# Substitutions in a minibinder against a Halobacillus DUF3055 domain-containing protein

Target sequence: MTLRPLLEDVTQNTSTRFVSFTAGSHRFELALMKADYFQNQTMVINLPKNRQALLDHENINKIGHLEHMFQLSAMEAEELRNYLPDLL

Starting binder: HRLSSFEFNVLFNVRLERLKARLAEAAGGSSEAEEERRDAAADKLMSYVQDHAEELQDAGIDDARSMDAFLERYFS

Here is the predicted structure of the unmutated complex.
Amino acid sequence: MTLRPLLEDVTQNTSTRFVSFTAGSHRFELALMKADYFQNQTMVINLPKNRQALLDHENINKIGHLEHMFQLSAMEAEELRNYLPDLL
Amino acid sequence: HRLSSFEFNVLFNVRLERLKARLAEAAGGSSEAEEERRDAAADKLMSYVQDHAEELQDAGIDDARSMDAFLERYFS
């Protein structure tokens, strides 16, 4: 076993918001974490699926982004996109 | 020592977003189409990464430095 020096060692206060909602036929259970480590973005975690993405008001509207990051259909992604602006 | 899939995904997400920001700034005047193509590639990569954290760690991609090196090569 070889010990290595820490390459990055940061301790920060975080703010985490937990929300759940149903959109269409799908239930979303999200954790939304803000920290200086994430700069101006929010770490959004789909808790049941262990999928996550760093999101902001710009990139939630990029074509295909929510679909790929969270493995969502276009319909599910659009439903999620309707909730995100008020949560970010 | 191994990162959990959660820890791996958080770190890789951060490293990828920082690289994307550097590439957008360095490109200066890159077309909207080029940026969209790069963003689409990053999305596919991150989606793949979220499903293969253990395989990537087995391959030596297991800390910020190794992730940055991987990403620099991927987008070179």

All structures and binding outcomes here were computed, with no affinity measurements behind them.

## The faces of binder helices 1 and 2

Trial 1 made the binder substitutions N13->Y, R15->N and D43->M. N13 had packed against target L54, R15 had no steady partner, and D43 had hydrogen-bonded to target H65 while resting against it and H68. The variant was predicted to bind far more weakly, with no reliable docking. Methionine cannot replace aspartate's polar bonding, one possible cause among three changes.

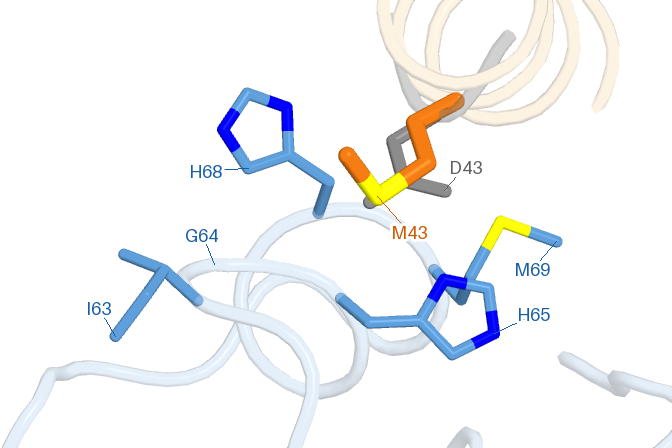
D43->M beside target H65, H68 and M69, with the old side chain gray, the new one orange and target residues blue. The close-ups each come from a single predicted structure, whose polar contacts are dashed; the discussion ignores those that don't recur across predictions.

Trial 2 combined N13->Q, again by target L54, with D43->E at the target histidines and S47->A. S47 had hydrogen-bonded to target R51 and the H68 backbone. Predicted binding was far weaker, and the binder's placement was uncertain. Lengthening two polar side chains and removing a hydroxyl may have upset closely spaced contacts.

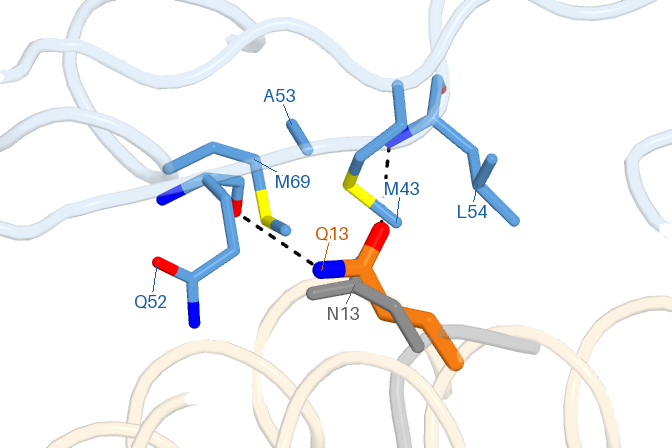
N13->Q near target M43, Q52 and L54.

Trial 3 paired F6->Y with Q50->E. F6 had lain against target I45 and Q52, while Q50 had packed on target R51 and hydrogen-bonded to the Q52 and M69 backbones. This design was also predicted to bind much more weakly, without a dependable complex. Glutamate cannot donate hydrogen bonds to backbone carbonyls, and tyrosine's hydroxyl may have fitted poorly.

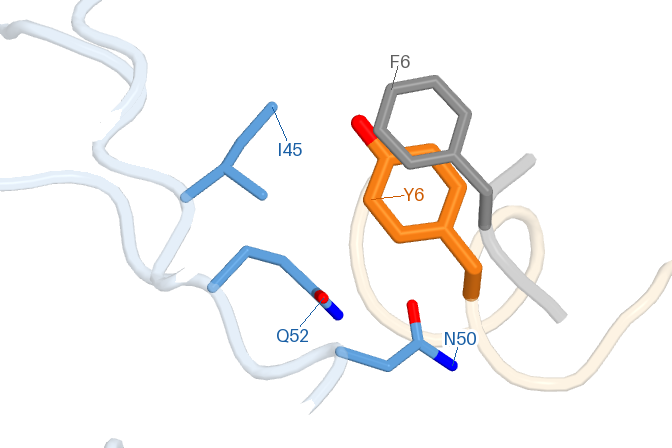
F6->Y with target I45, N50 and Q52.

Trial 4 introduced L19->F, which had no steady target contact, and Q50->Y, at the glutamine bridging the target Q52 and M69 backbones. The pair was predicted to bind more tightly and became the baseline. Y50 packed against target R51, Q52 and M69 and kept the Q52 backbone bond, while F19 gained no partner. Binder F6 and N13 formed hydrogen bonds to target Q52 as V10 lost its own; N13 also left target L54, and S47 lost its bond to target R51. The ring's broader packing may have helped, though it was not tested alone.

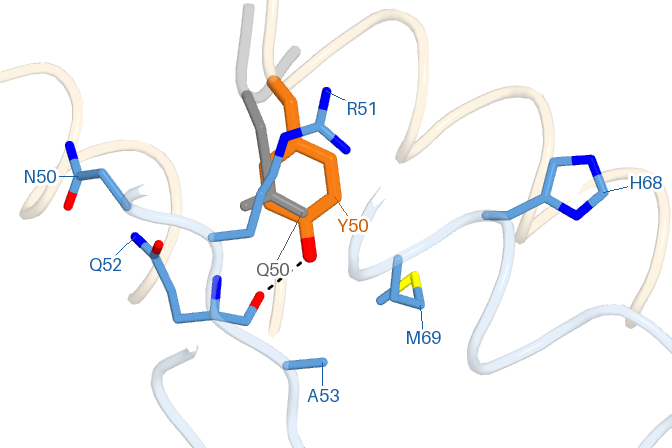
Q50->Y among target R51, Q52 and M69.

## Helix 1 and the target strand around Q52

Trial 5 made R18->E and E35->Q. R18 had hydrogen-bonded to the target Y37 backbone, and E35 had grazed target K62. The baseline was predicted to bind far more tightly than this variant. E18 only brushed target Q39, Q35 had no steady partner, and binder F6 and N9 each lost a contact with target Q52. Losing arginine's long-reaching donor plausibly loosened helix 1.

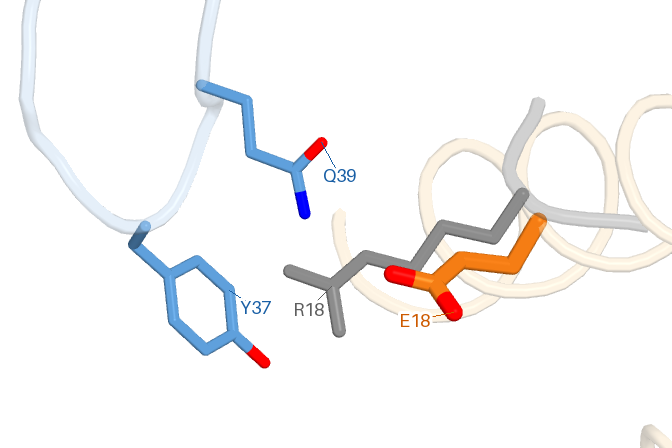
R18->E near target Y37 and Q39.

Trial 6 brought together V10->S, V14->I and Y50->W. V10 had packed against target F38 and M43, V14 against target Y37, F38 and L54, and Y50 against target R51, Q52 and M69. The model predicted much weaker binding and could not place the binder reliably. Serine gave up nonpolar surface, and the two larger residues may have crowded their sites.

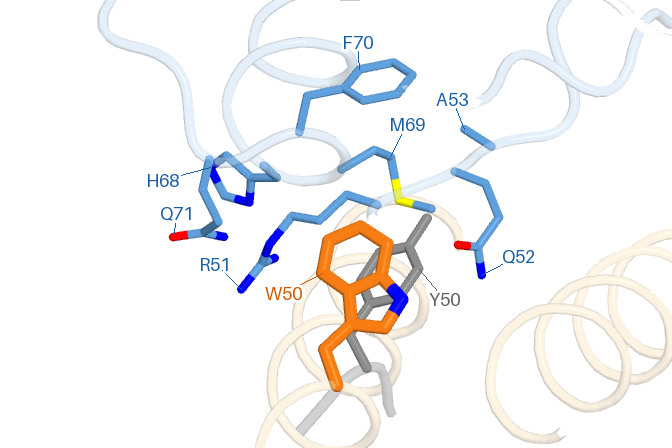
Y50->W with target R51, Q52, H68 and M69.

Trial 7 tested F6->H and V10->A, at the residues covering target I45 and Q52, and target F38 and M43, respectively. Binding was predicted to be far weaker. H6 hydrogen-bonded to target N50 but left I45, and A10 merely skimmed target M43 and Q52. Binder Y50 gained a bond to the target M69 backbone, but the added polar contacts apparently could not repay the lost hydrophobic packing.

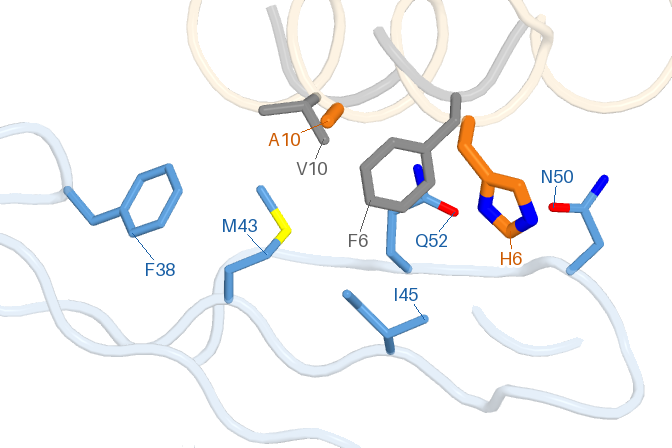
F6->H and V10->A with target F38, M43, I45, N50 and Q52.

Trial 8 applied Y50->Q, removing the ring from target R51, Q52 and M69, and A53->P, at a position without steady contacts. The variant was predicted to bind about as tightly, and the baseline stayed. Q50 regained both backbone bonds, several neighboring hydrogen bonds returned to their starting arrangement, and P53 found no partner. Glutamine thus seemed workable here, which cautioned against crediting tyrosine alone for trial 4.

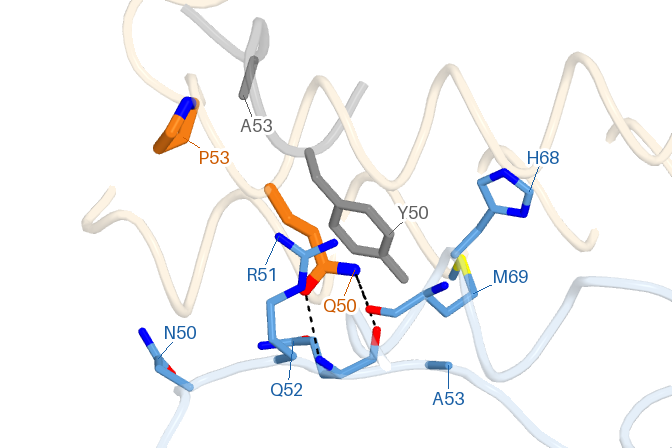
Y50->Q and A53->P near target R51, Q52 and M69.

Trial 9 combined N9->H with A40->Q. N9 had rested against target Q52, and A40 had no steady partner. Tighter binding was predicted, so both substitutions entered the baseline. H9 kept that packing and added hydrogen bonds to target Q52 and the N50 backbone. Binder S5 also bonded to target N50, although F6 lost its bond to Q52. With Q40 making no steady contact, histidine's ability to both pack and hydrogen-bond was the likelier explanation.

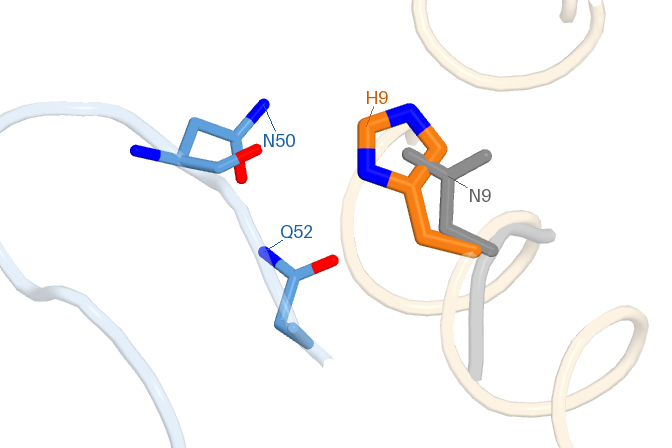
N9->H beside target N50 and Q52.

## Target Y37 and the rim of the interface

Trial 10 made V10->L, L11->Y and R18->S. V10 had sat on target F38 and M43, L11 had grazed target Y37, and R18 had bonded to that tyrosine's backbone. The result was predicted to bind far more weakly, with no trustworthy docked structure. The larger residues may have crowded the site, and serine was probably too short to replace arginine.

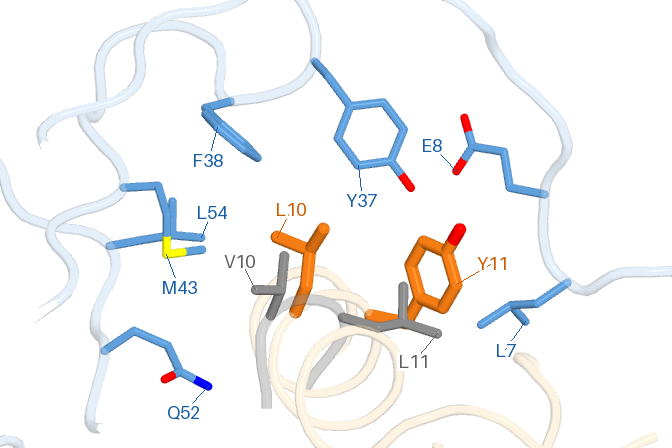
V10->L and L11->Y near target Y37, F38 and M43.

Trial 11 paired R18->I, again at the bond to target Y37, with K44->L, where lysine had lightly touched target H68. It was predicted to bind more weakly. I18 had no steady contact, while L44 brushed target H68 as before. The missing arginine hydrogen bond was the most evident cause.

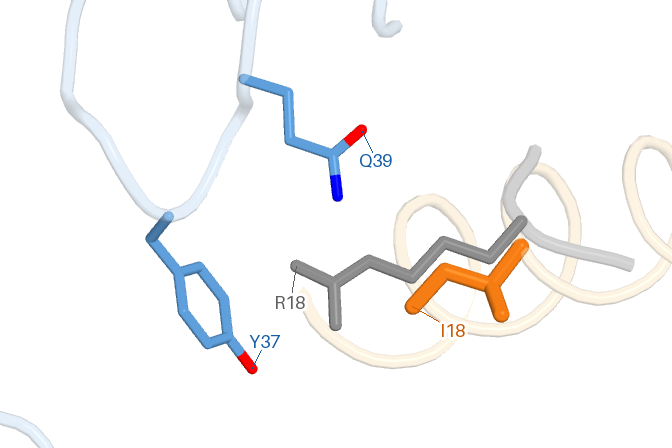
R18->I with target Y37 and Q39.

Trial 12 introduced H1->Y, K44->S and D63->L. H1 had packed against target R4, while K44 and D63 had only skimmed target H68 and L7, respectively. Much weaker binding was predicted, and the pose was uncertain. These peripheral contacts did not explain so large a loss.

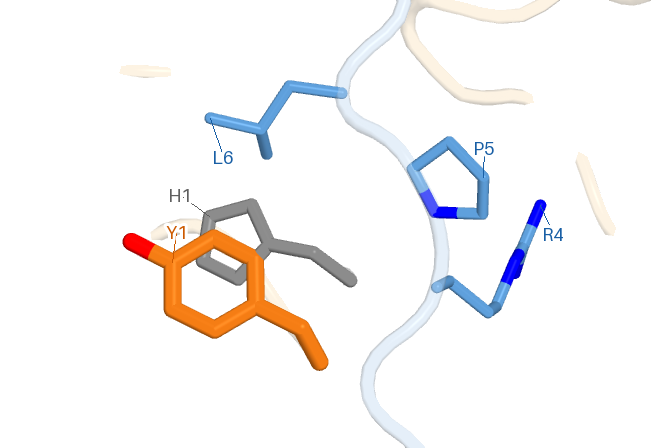
H1->Y near target R4, P5 and L6.

## Helix 2 and the approach to helix 3

Trial 13 tested E35->Y, at the edge of target K62, and M46->S, where methionine had packed against target M69. The pair was predicted to bind far more weakly and did not dock convincingly. Serine probably could not cover the target methionine, and tyrosine removed a favorable charge near the lysine.

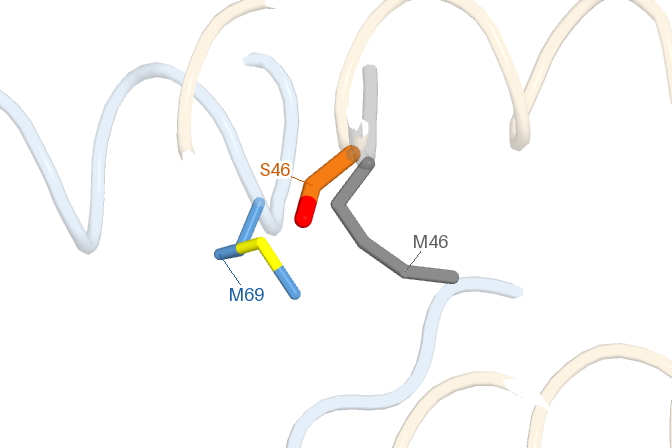
M46->S opposite target M69.

Trial 14 combined V10->F, D43->E and D62->Y. V10 had contacted target F38 and M43, D43 target H65 and H68, and D62 had formed a salt bridge with target R4. Binding was again predicted to be much weaker, with no reliable placement. Crowding at position 10, an overlong acid at 43 or the removed salt bridge could each have contributed.

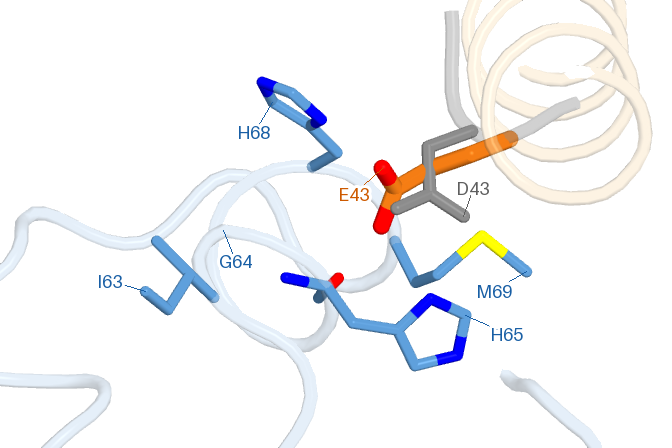
D43->E beside target H65 and H68.

Trial 15 made R18->K, E35->D and D43->R, at residues that had met target Y37, K62 and the H65/H68 pair, respectively. This variant was predicted to bind far more weakly. R43 preserved the histidine contacts, but K18 packed on target Y37 without the backbone bond, and D35 had no steady partner. Binder V10 lost target F38, and E17 lost target Q41, while binder R65 reached target L7. Helix 1 appeared to have loosened, and the charge reversal near target K62 may have added to the cost.

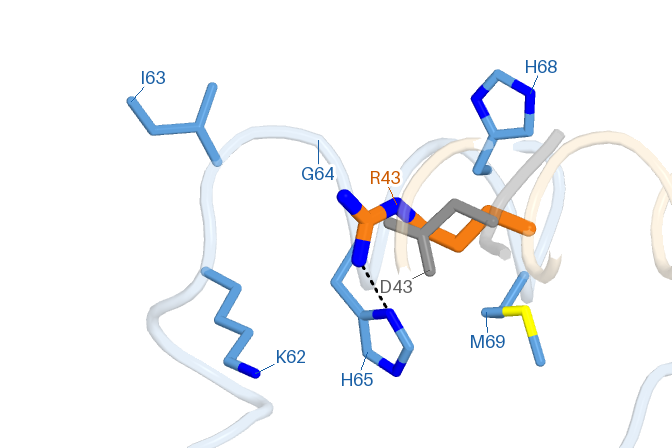
D43->R with target K62, H65 and H68.

Trial 16 brought together V14->I, D43->S and A64->E. V14 had packed against target Y37, F38 and L54, D43 had bonded to target H65, and A64 had no steady contact. Far weaker binding was predicted, without a credible complex. Isoleucine may have been too bulky or serine too short, but the effects could not be separated.

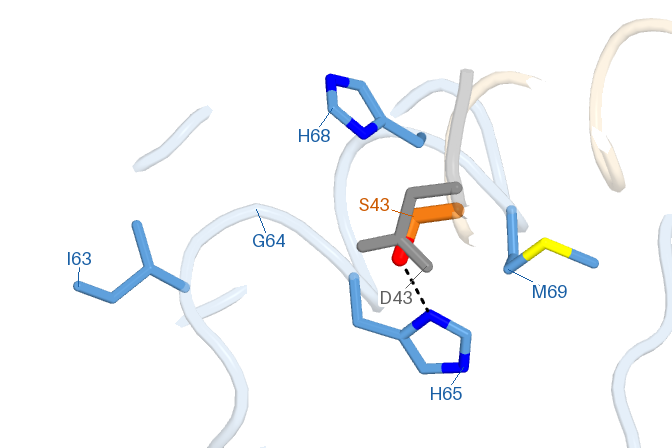
D43->S near target H65 and H68.

Trial 17 paired M46->Y, facing target M69, with D63->M, where aspartate had grazed target L7. The design was predicted to bind much more weakly, and its docking was unreliable. Together with trial 13, this suggested that position 46 suited a flexible nonpolar chain better than a small polar group or a rigid ring.

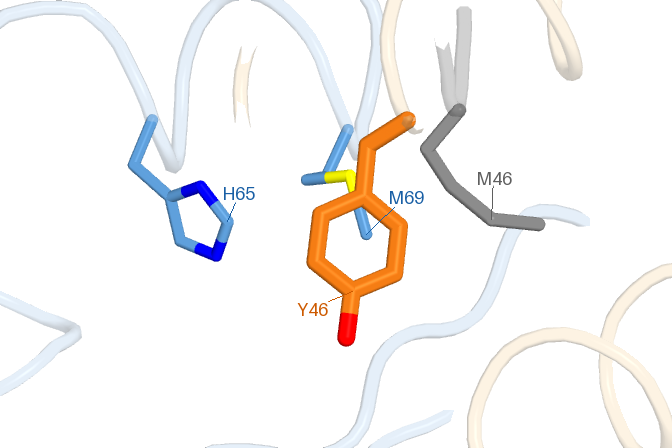
M46->Y with target H65 and M69.

Trial 18 made S30->A, D63->H and A64->E. Neither S30 nor A64 had a steady partner, and D63 had just touched target L7. The variant was predicted to bind more tightly and became the baseline. E64 hydrogen-bonded to target Y37 despite lying near the like charge of target E8. H63 still only brushed target L7, and A30 made no steady contact. The new bond plausibly helped, and A64->E's presence here pointed to the other substitutions as the trouble in trial 16.

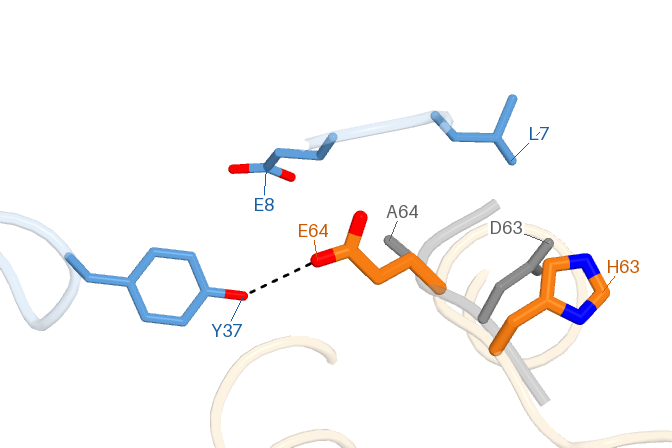
A64->E and D63->H near target L7, E8 and Y37.

## What the target asks of a binder

The best design carried N9->H, L19->F, S30->A, A40->Q, Q50->Y, D63->H and A64->E. It was predicted to bind far more tightly than the starting binder, with a confidently modelled interface.

Final binder: HRLSSFEFHVLFNVRLERFKARLAEAAGGASEAEEERRDQAADKLMSYVYDHAEELQDAGIDHERSMDAFLERYFS

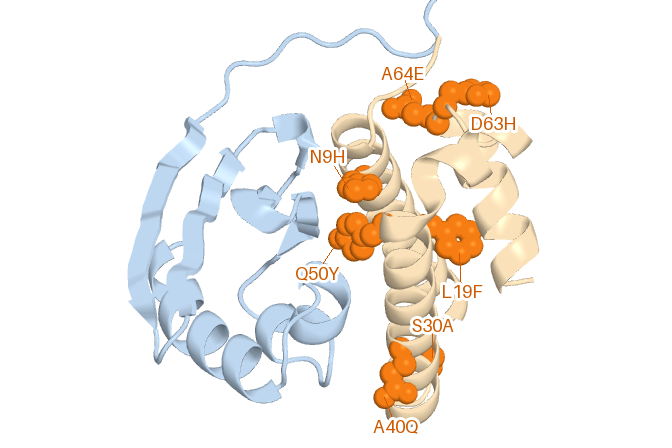
The final complex, with the target pale blue, the binder pale orange and side chains that differ from the start as orange spheres.

On helix 1, the predictions favor phenylalanine at 6 against target I45 and compact valines at 10 and 14 against target M43, Y37, F38 and L54. Around this nonpolar patch, they favor H9 and N13 bonding to the target's N50–Q52 stretch, E17 meeting target Q41, and R18 reaching the target Y37 backbone.

On helix 2, they favor D43 at target H65, M46 on target M69, S47 at the target H68 backbone, and tyrosine or glutamine at 50 against the target Q52 backbone. Binder E35 and D39 pair with target K62, and D51 with target R51. From helix 3, E64 offers a further bond to target Y37.

The predictions discourage resizing the valines, replacing F6, R18, D43 or M46, putting glutamate or tryptophan at 50, and trading hydrophobic packing for polar contacts. Because every substitution was tested alongside others, each of these preferences remains an inference.